Interviewer: One leucine on a target helix touches all three CDRs of this nanobody, and its framework too. The target is a RadC-like JAB domain-containing protein from Pedobacter, and both chains are numbered sequentially.

Target: MRKKLYNVSQIELMYKPKVKACDRPVIKDVEDVYGIFMQCWDQGKIELIEEFKMILLDKGSTVLGVINISSGGMNAVTADHKVVVTAAMLGKASGIILAHNHPSARLTPSEQDIALTNRIKVAAGSMDIAVVDHLIVNPAGYYSFANKGLL

Starting nanobody: QVQLQESGGGSVQAGGSLTLSCAASGYTISNANMGWFRQAPGKENEGVAAIHGDGDDTTYADSVKGRFTISRDNAKDTVYLRMNSLKPEDTAIYYCASLVYLGDSLLAQLYWGQGTQVTVSS

Predicted complex (target, then binder):
């Protein structure tokens, strides 16, 4: 197994802890999802490097945590599905929401993005964890896999 | 500095038992979420078992339910995986992992160990 002990980048410096565990937000719609991701995304890097992040949810759609899965490089899809499922299981997630950006700001998913999402869905399903959505984001908006029928 | 070190792997005949250990250093595991994951030759990585710090709840993959038990000893900062009734399909590299929240924020970080080989022969 490839060891990814360097997935902690400068993301912590951007994510300001305004939300404590006892005040965890509840997701009602995709706009809530996008808002949480944008609070966690370093706006100085969102147009420069590709990052892949994940929101962990309980059964009531309360946010349990936000995890930076991968960072850096020009890879179109760099997320390791093993890291995603591991983090979701350890976080006691009943559901997860994925997100990544394209430095180009294109919101259209690649075939690799779709394939990775399906691999994650299968792997998470073996642990009874639902993949609720996958967002591609830029500073102006998002593309939702679920809204487009890809989940 | 957080480190996870697995041990206890080896070769065993089908039907046999092994206990894996994962020693943590650089933090106290009493409130951490800890788990075991495995990667078999030619297969995708899969979650095996997890133990959660907020109530010692455990979660198991369907393939190991009833055969494997995860536990922890907080005094030793060590997590165990007791594996009984081992089958050839349990052959894999087994990894220990920990999800640690950073401060009182929602941001979390995942740590992995180096892995330990388990080989089950028929």
């Amino acid at each position: 197994m490839r060891k990814k002990l360097y997935n902690v980048s400068q993301i912590e410096l951007m994510y300001k802890p305004k939300v404590k565990a006892c005040d965890r937000p509840v997701i009602k719609d995709v706009e809530d999802v996008y808002g949480i991701f944008m609070q966690c995304w370093d706006q100085g890097k969102i147009e420069l490097i590709e990052e892949f992040k994940m929101i962990l949810l309980d059964k009531g759609s309360t946010v349990l945590g936000v995890i930076n899965i991968s960072s850096g490089g020009m890879n179109a899809v760099t997320a390791d599905h093993k890291v995603v499922v591991t983090a979701a299981m350890l976080g006691k997630a009943s559901g997860i929401i994925l997100a990544h950006n394209h430095p180009s700001a294109r919101l259209t998913p690649s075939e690799q993005d779709i394939a990775l999402t399906n691999r994650i869905k299968v792997a998470a399903g073996s642990m009874d964890i639902a993949v609720v959505d996958h967002l591609i984001v830029n500073p102006a908006g998002y593309y939702s896999f679920a809204n487009k029928g890809l989940l | 500095q957080v480190q996870l070190q697995e041990s206890g792997g080896g070769s065993v005949q089908a039907g046999g038992s092994l206990t894996l250990s994962c020693a943590a250093s650089g933090y106290t595991i009493s409130n951490a979420n800890m788990g075991w994951f495995r990667q078999a030759p030619g297969k995708e990585n899969e979650g095996v078992a997890a133990i959660h710090g907020d109530g010692d709840d455990t979660t198991y993959a369907d393939s190991v339910k009833g055969r494997f038990t995860i536990s922890r000893d907080n005094a030793k900062d060590t997590v165990y995986l007791r594996m009984n009734s081992l089958k050839p399909e349990d052959t894999a590299i087994y990894y220990c992992a920990s999800l640690v929240y950073l401060g009182d924020s929602l941001l979390a970080q995942l740590y992995w160990g180096q892995g330990t080989q388990v080989t089950v022969s028929s």

Designer: That leucine is the target's Leu90. All the structures and binding outcomes here are computed, not measured.

Interviewer: Mutations are always in the nanobody, and their contacts in the target. Take L106A: in CDR3, Leu106 rests against Val19, Arg24, Pro25 and Gly65, and hydrogen-bonds backbone to backbone with Val66.

Designer: Predicted binding holds steady, so the start remains the running best. The pose shifts and alanine touches Cys22. The backbone bond survives, which may explain the tolerance.

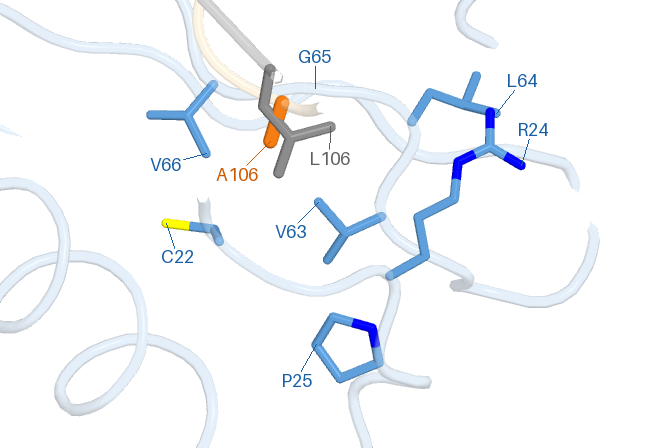
L106A near Cys22 and Val66, with the old side chain gray, the new orange and target residues blue. The close-ups each come from a single predicted structure, whose polar contacts are dashed; the text counts only contacts that most of the models share.

Interviewer: And L110R? In CDR3, Leu110 lies against helix residues Val83, Thr86 and Ala87.

Designer: It is predicted to diminish binding sharply, and no reliable pose emerges. That largely nonpolar patch probably cannot accommodate a long, charged side chain.

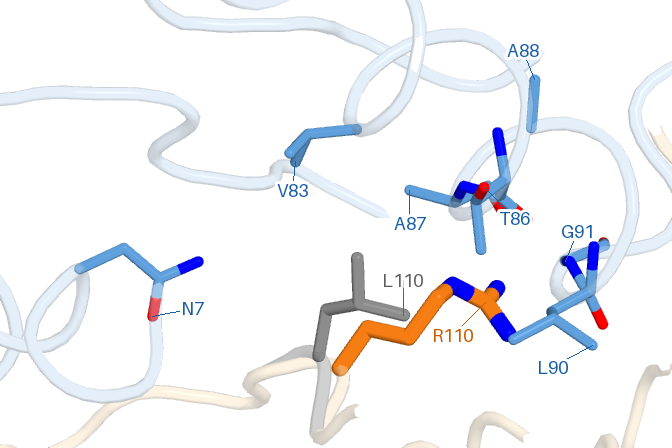
L110R overlaid on the earlier pose, near Val83, Thr86 and Ala87.

Interviewer: G35S? This CDR1 glycine grazes Leu90.

Designer: That is predicted to diminish binding. Serine contacts Leu90, but the pose moves and framework Phe37 loses its own contact there, suggesting crowding.

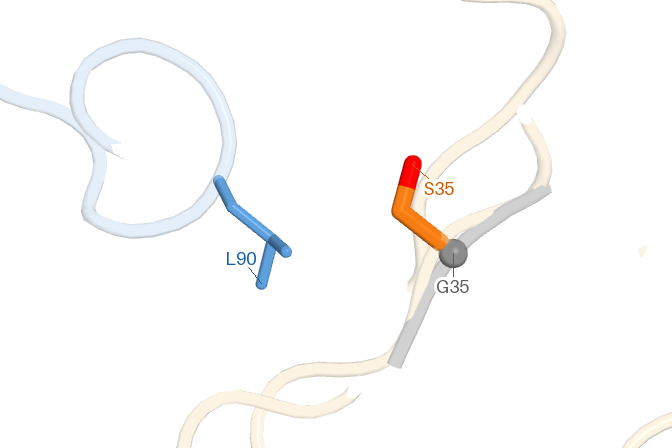
G35S beside Leu90, with the old binder overlaid on the new pose.

Interviewer: G35I+L102V+L107D+L110K? Besides Gly35 and Leu110, this changes CDR3's Leu102, which has no stable contact, and Leu107, which brushes Tyr15 and Val66.

Designer: The mutant is predicted to diminish binding greatly and has no dependable pose. Bulk at 35 and charge at 107 or 110 are all plausible, inseparable causes.

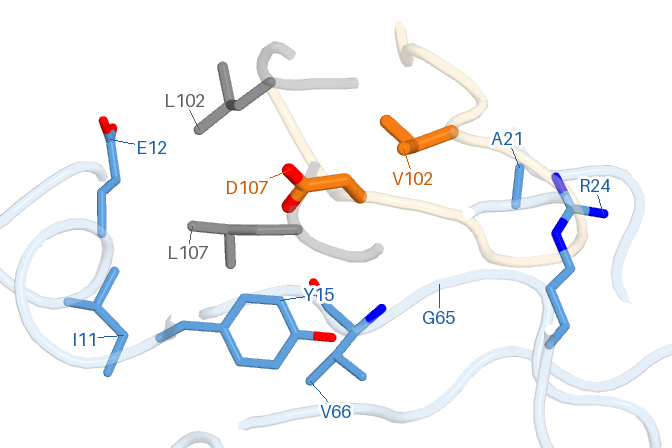
L107D+L102V overlaid on the earlier pose, near Tyr15, Arg24 and Val66.

Interviewer: What about replacing those CDR3 leucines with L102S+L106V+L107Q+L110P?

Designer: Together they are predicted to diminish binding. In a shifted pose, Ser102 stays free, Val106 holds Val66, Gln107 bonds to the Cys40 backbone, and Pro110 meets Ile67 and Val83. Lost nonpolar surface may outweigh the new bond.

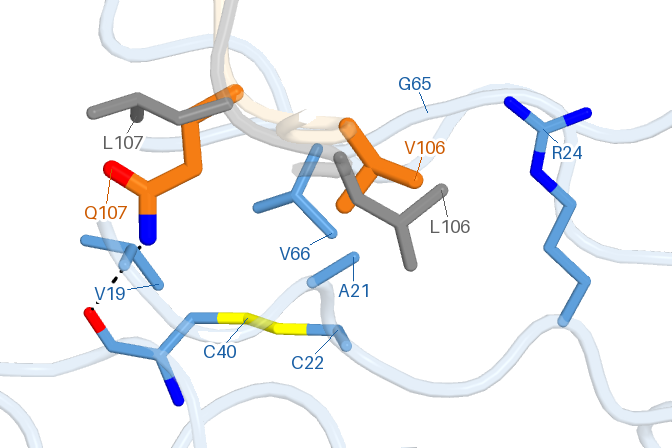
L106V+L107Q near Val19, Cys40 and Val66.

Interviewer: D54S+D57N+D104L+Y111T? In CDR2, Asp57 forms a salt bridge with Lys92. In CDR3, Asp104 skims Pro17, Val19 and Lys20. Asp54 and Tyr111 lack lasting contacts.

Designer: Little changes in predicted binding. Asn57 only grazes Lys92, and Leu104 grazes Ala21. As the pose adjusts, the nanobody's Tyr101 trades its bond to Leu64 for one to Gly91 and meets Leu56 and Gly65, perhaps offsetting the lost bridge.

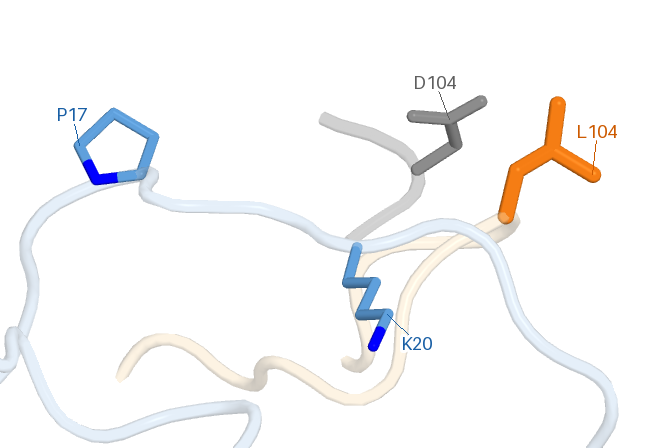
D104L near Pro17 and Lys20.

Interviewer: T59V? In CDR2, Thr59 lightly touches Met89 and Met127.

Designer: Binding is predicted to stay about level. Valine finds no steady partner. The pose shifts, and framework Phe37 leaves Met89 while Glu44 loses its bond to His81. The contacts don't explain why that costs so little.

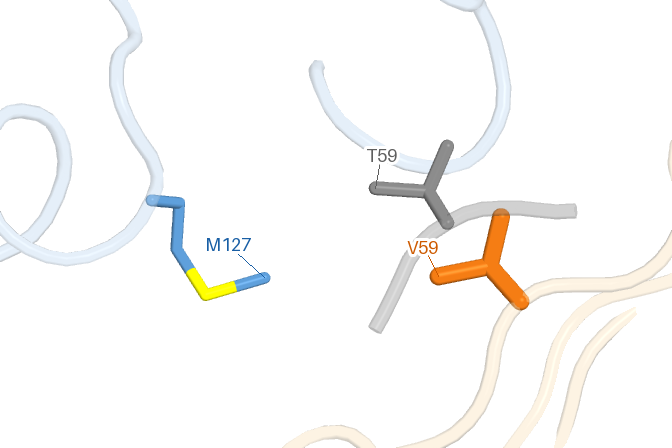
T59V near Met127.

Interviewer: S98N? In CDR3, Ser98 just reaches Leu90.

Designer: This is predicted to diminish binding severely, leaving no trustworthy pose. Asparagine may be too large so near Leu90, or may disturb the loop's base.

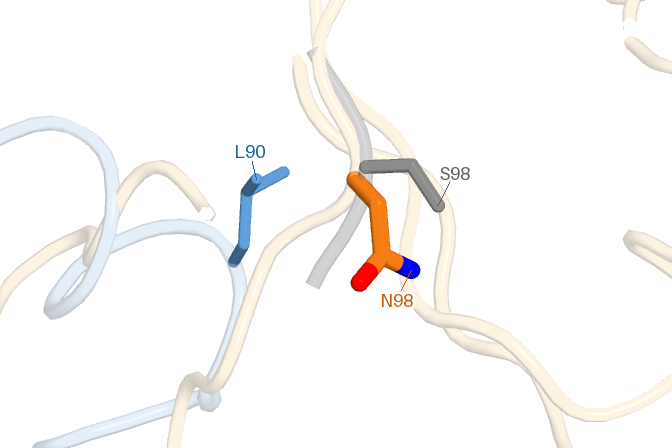
S98N overlaid on the earlier pose, beside Leu90.

Interviewer: Y101I? Tyr101, in CDR3, hydrogen-bonds to the Leu64 backbone.

Designer: The prediction is essentially unchanged. Isoleucine only brushes Arg24 and Leu64, so that bond seems dispensable.

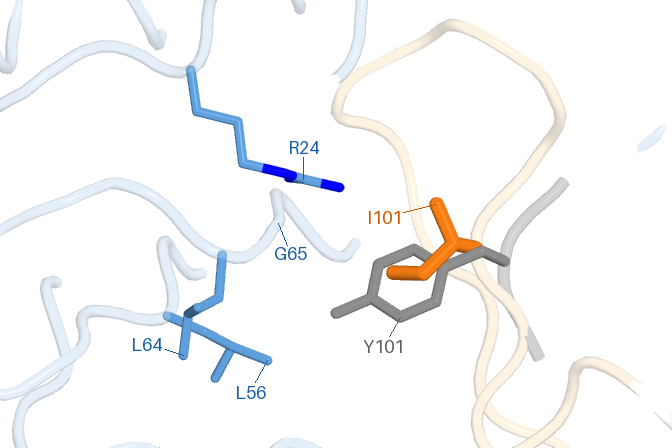
Y101I near Arg24 and Leu64.

Interviewer: L106I, changing the leucine that spans Val19, Arg24, Pro25 and Gly65?

Designer: It is predicted to boost binding and becomes the running best. The pose shifts, and isoleucine nestles against Val19 and Val66, keeping the backbone bond. Its branching near the backbone may suit strand pairing, though alanine's result shows that branching is optional.

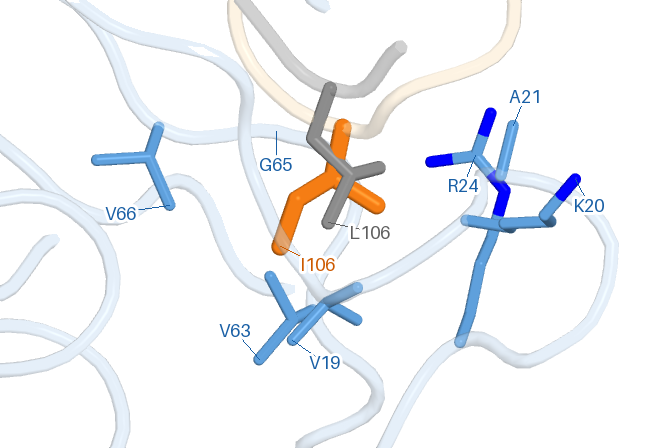
L106I near Val19, Gly65 and Val66.

Interviewer: On that background, G26M+N33L+Y101N+D104K? In CDR1, Gly26 grazes Tyr6, and Asn33 touches Leu90 and bonds to its backbone. Tyr101 bonds to Leu64. Asp104 now has a salt bridge with Lys20 and a backbone bond with Ala21.

Designer: The set is predicted to diminish binding steeply. The pose moves, Leu33 touches Leu90 without the bond, and the other new residues lack stable contacts. Lost polar bonds and placing lysine near Lys20 could both contribute.

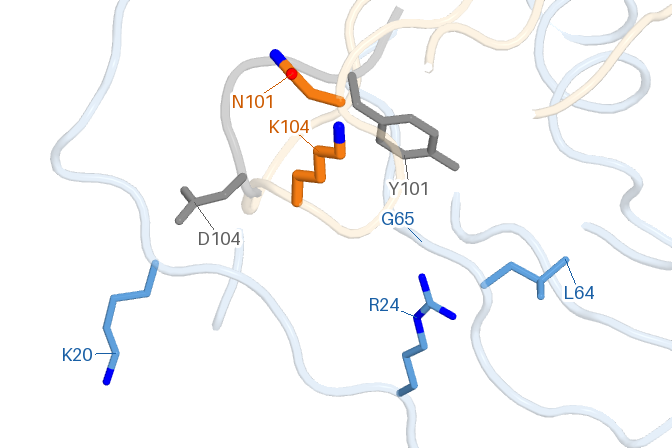
Y101N+D104K near Lys20 and Leu64.

Interviewer: H52F+L102V+A108M+Q109P? In CDR2, His52 bonds to the Leu90 backbone and touches Lys92. In CDR3, Leu102 is free, Ala108 pairs with the Val66 backbone, and Gln109 skims Ile11 and Asn68.

Designer: They are predicted to diminish binding drastically, with no credible pose. Phenylalanine cannot make histidine's bond, and proline might distort the paired segment, but neither is tested alone.

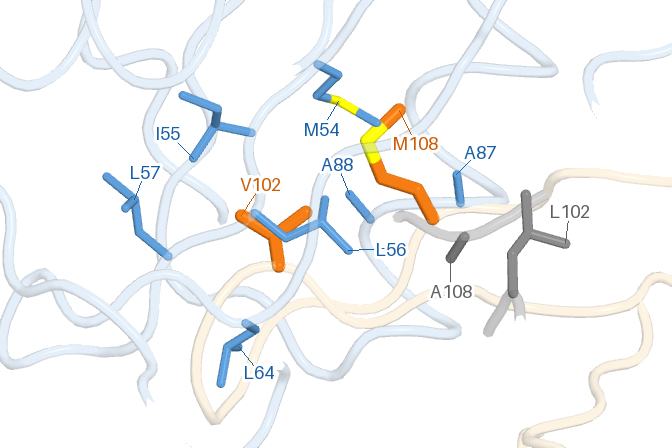
A108M+L102V overlaid on the earlier pose, near Leu56 and Leu64.

Interviewer: G35S+I106V+L107Q+Y111W? Gly35 grazes Leu90, Ile106 holds Val19 and Val66, Leu107 now lies against Pro17, Cys40 and Val66, and Tyr111 is free.

Designer: This mutant is predicted to diminish binding markedly. In the altered pose, Ser35 meets Leu90 and Phe37 again loses it. Val106 keeps Val19 and the backbone bond, Gln107 keeps only Cys40, and Trp111 stays free. Thinner nonpolar contact probably compounds the serine's cost.

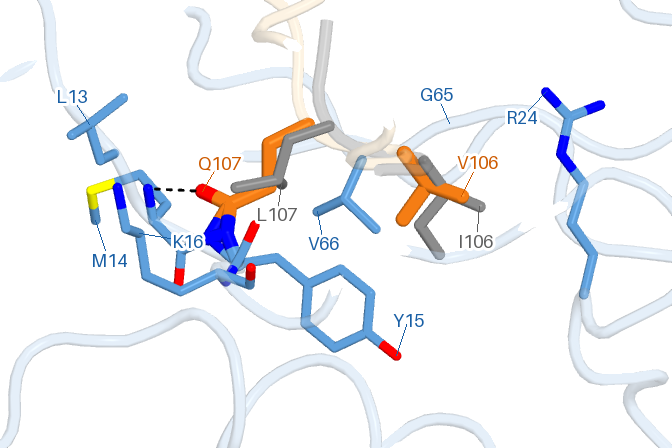
I106V+L107Q near Tyr15 and Val66.

Interviewer: H52Y+Y101F+L102V+A108L? His52, Tyr101 and Ala108 bond to the backbones of Leu90, Leu64 and Val66 respectively, while Leu102 is free.

Designer: The combination is predicted to boost binding and becomes the running best. Tyr52 bonds to the Met89 backbone and touches Leu90 and Lys92. Phe101 meets Ala21 and Arg24, Val102 stays free, and Leu108 covers Gly65 while still pairing with Val66. With the pose shifted, Ile106 gains Val63, while Leu99 loses Ile67 and Leu110 loses Ala87. Added nonpolar contact may help, but no single mutation can take the credit.

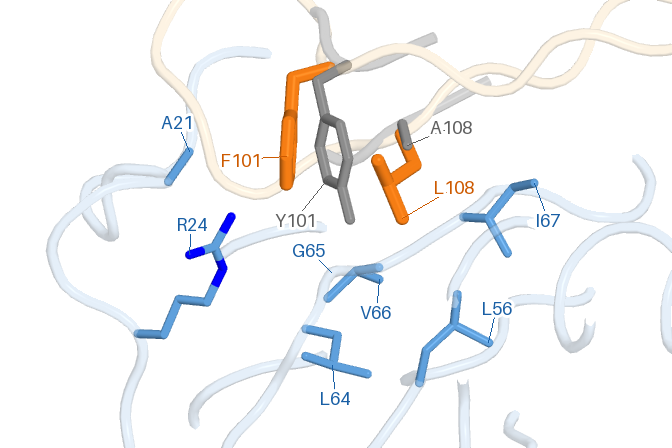
Y101F+A108L near Ala21, Arg24, Gly65 and Val66.

Interviewer: From there, D57G+T59I+L99K+S105G? Asp57 bridges to Lys92 and Thr59 brushes Met89. In CDR3, Leu99 touches Leu90 and Ser105 touches Pro17.

Designer: They are predicted to diminish binding heavily, and no convincing pose remains. Lysine against Leu90 is a likely culprit, though the glycines could also loosen the loops.

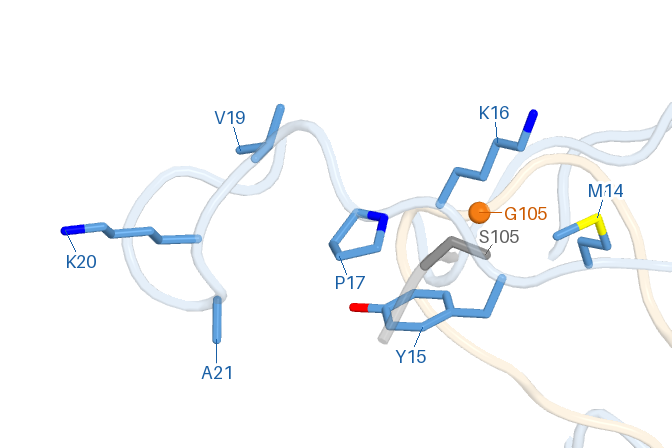
S105G overlaid on the earlier pose, near Pro17.

Interviewer: Which design comes out best overall?

Designer: The one carrying H52Y+Y101F+L102V+L106I+A108L. It is predicted to boost binding greatly over the start, with a confidently modelled interface.

Final nanobody: QVQLQESGGGSVQAGGSLTLSCAASGYTISNANMGWFRQAPGKENEGVAAIYGDGDDTTYADSVKGRFTISRDNAKDTVYLRMNSLKPEDTAIYYCASLVFVGDSILLQLYWGQGTQVTVSS

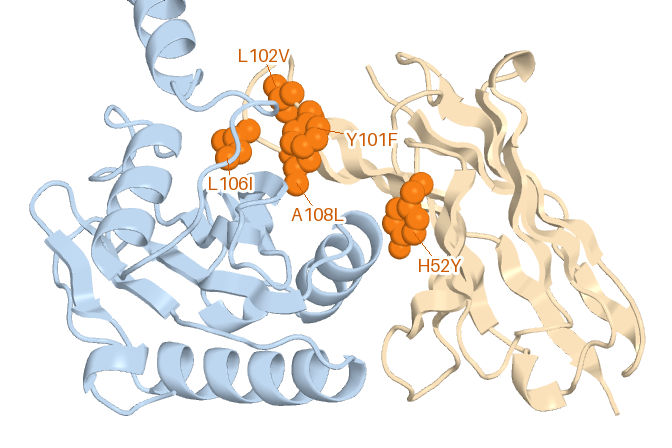
The final complex, with the target pale blue, the nanobody pale orange and changed side chains as orange spheres.

Interviewer: What does this target want from a binder?

Designer: The predictions favor a mostly nonpolar grip on a helix and a strand. Around the target's Thr86, Met89 and Leu90, keep the nanobody's Phe37, Leu99, Leu110 and Trp112, with Asn33 and Tyr52 offering hydrogen bonds to backbone. Along the target's Val66, they favor backbone pairing and aliphatic side chains: Ile106, Leu107 and Leu108. Phe101 suits the edge by Ala21 and Arg24, while Asp57's salt bridge appears replaceable. Avoid enlarging Gly35 or Ser98, or putting positive charge at 110. On weaker evidence from combined mutations, also avoid lysine at 99 or 104, polar residues at 107, and proline at 109.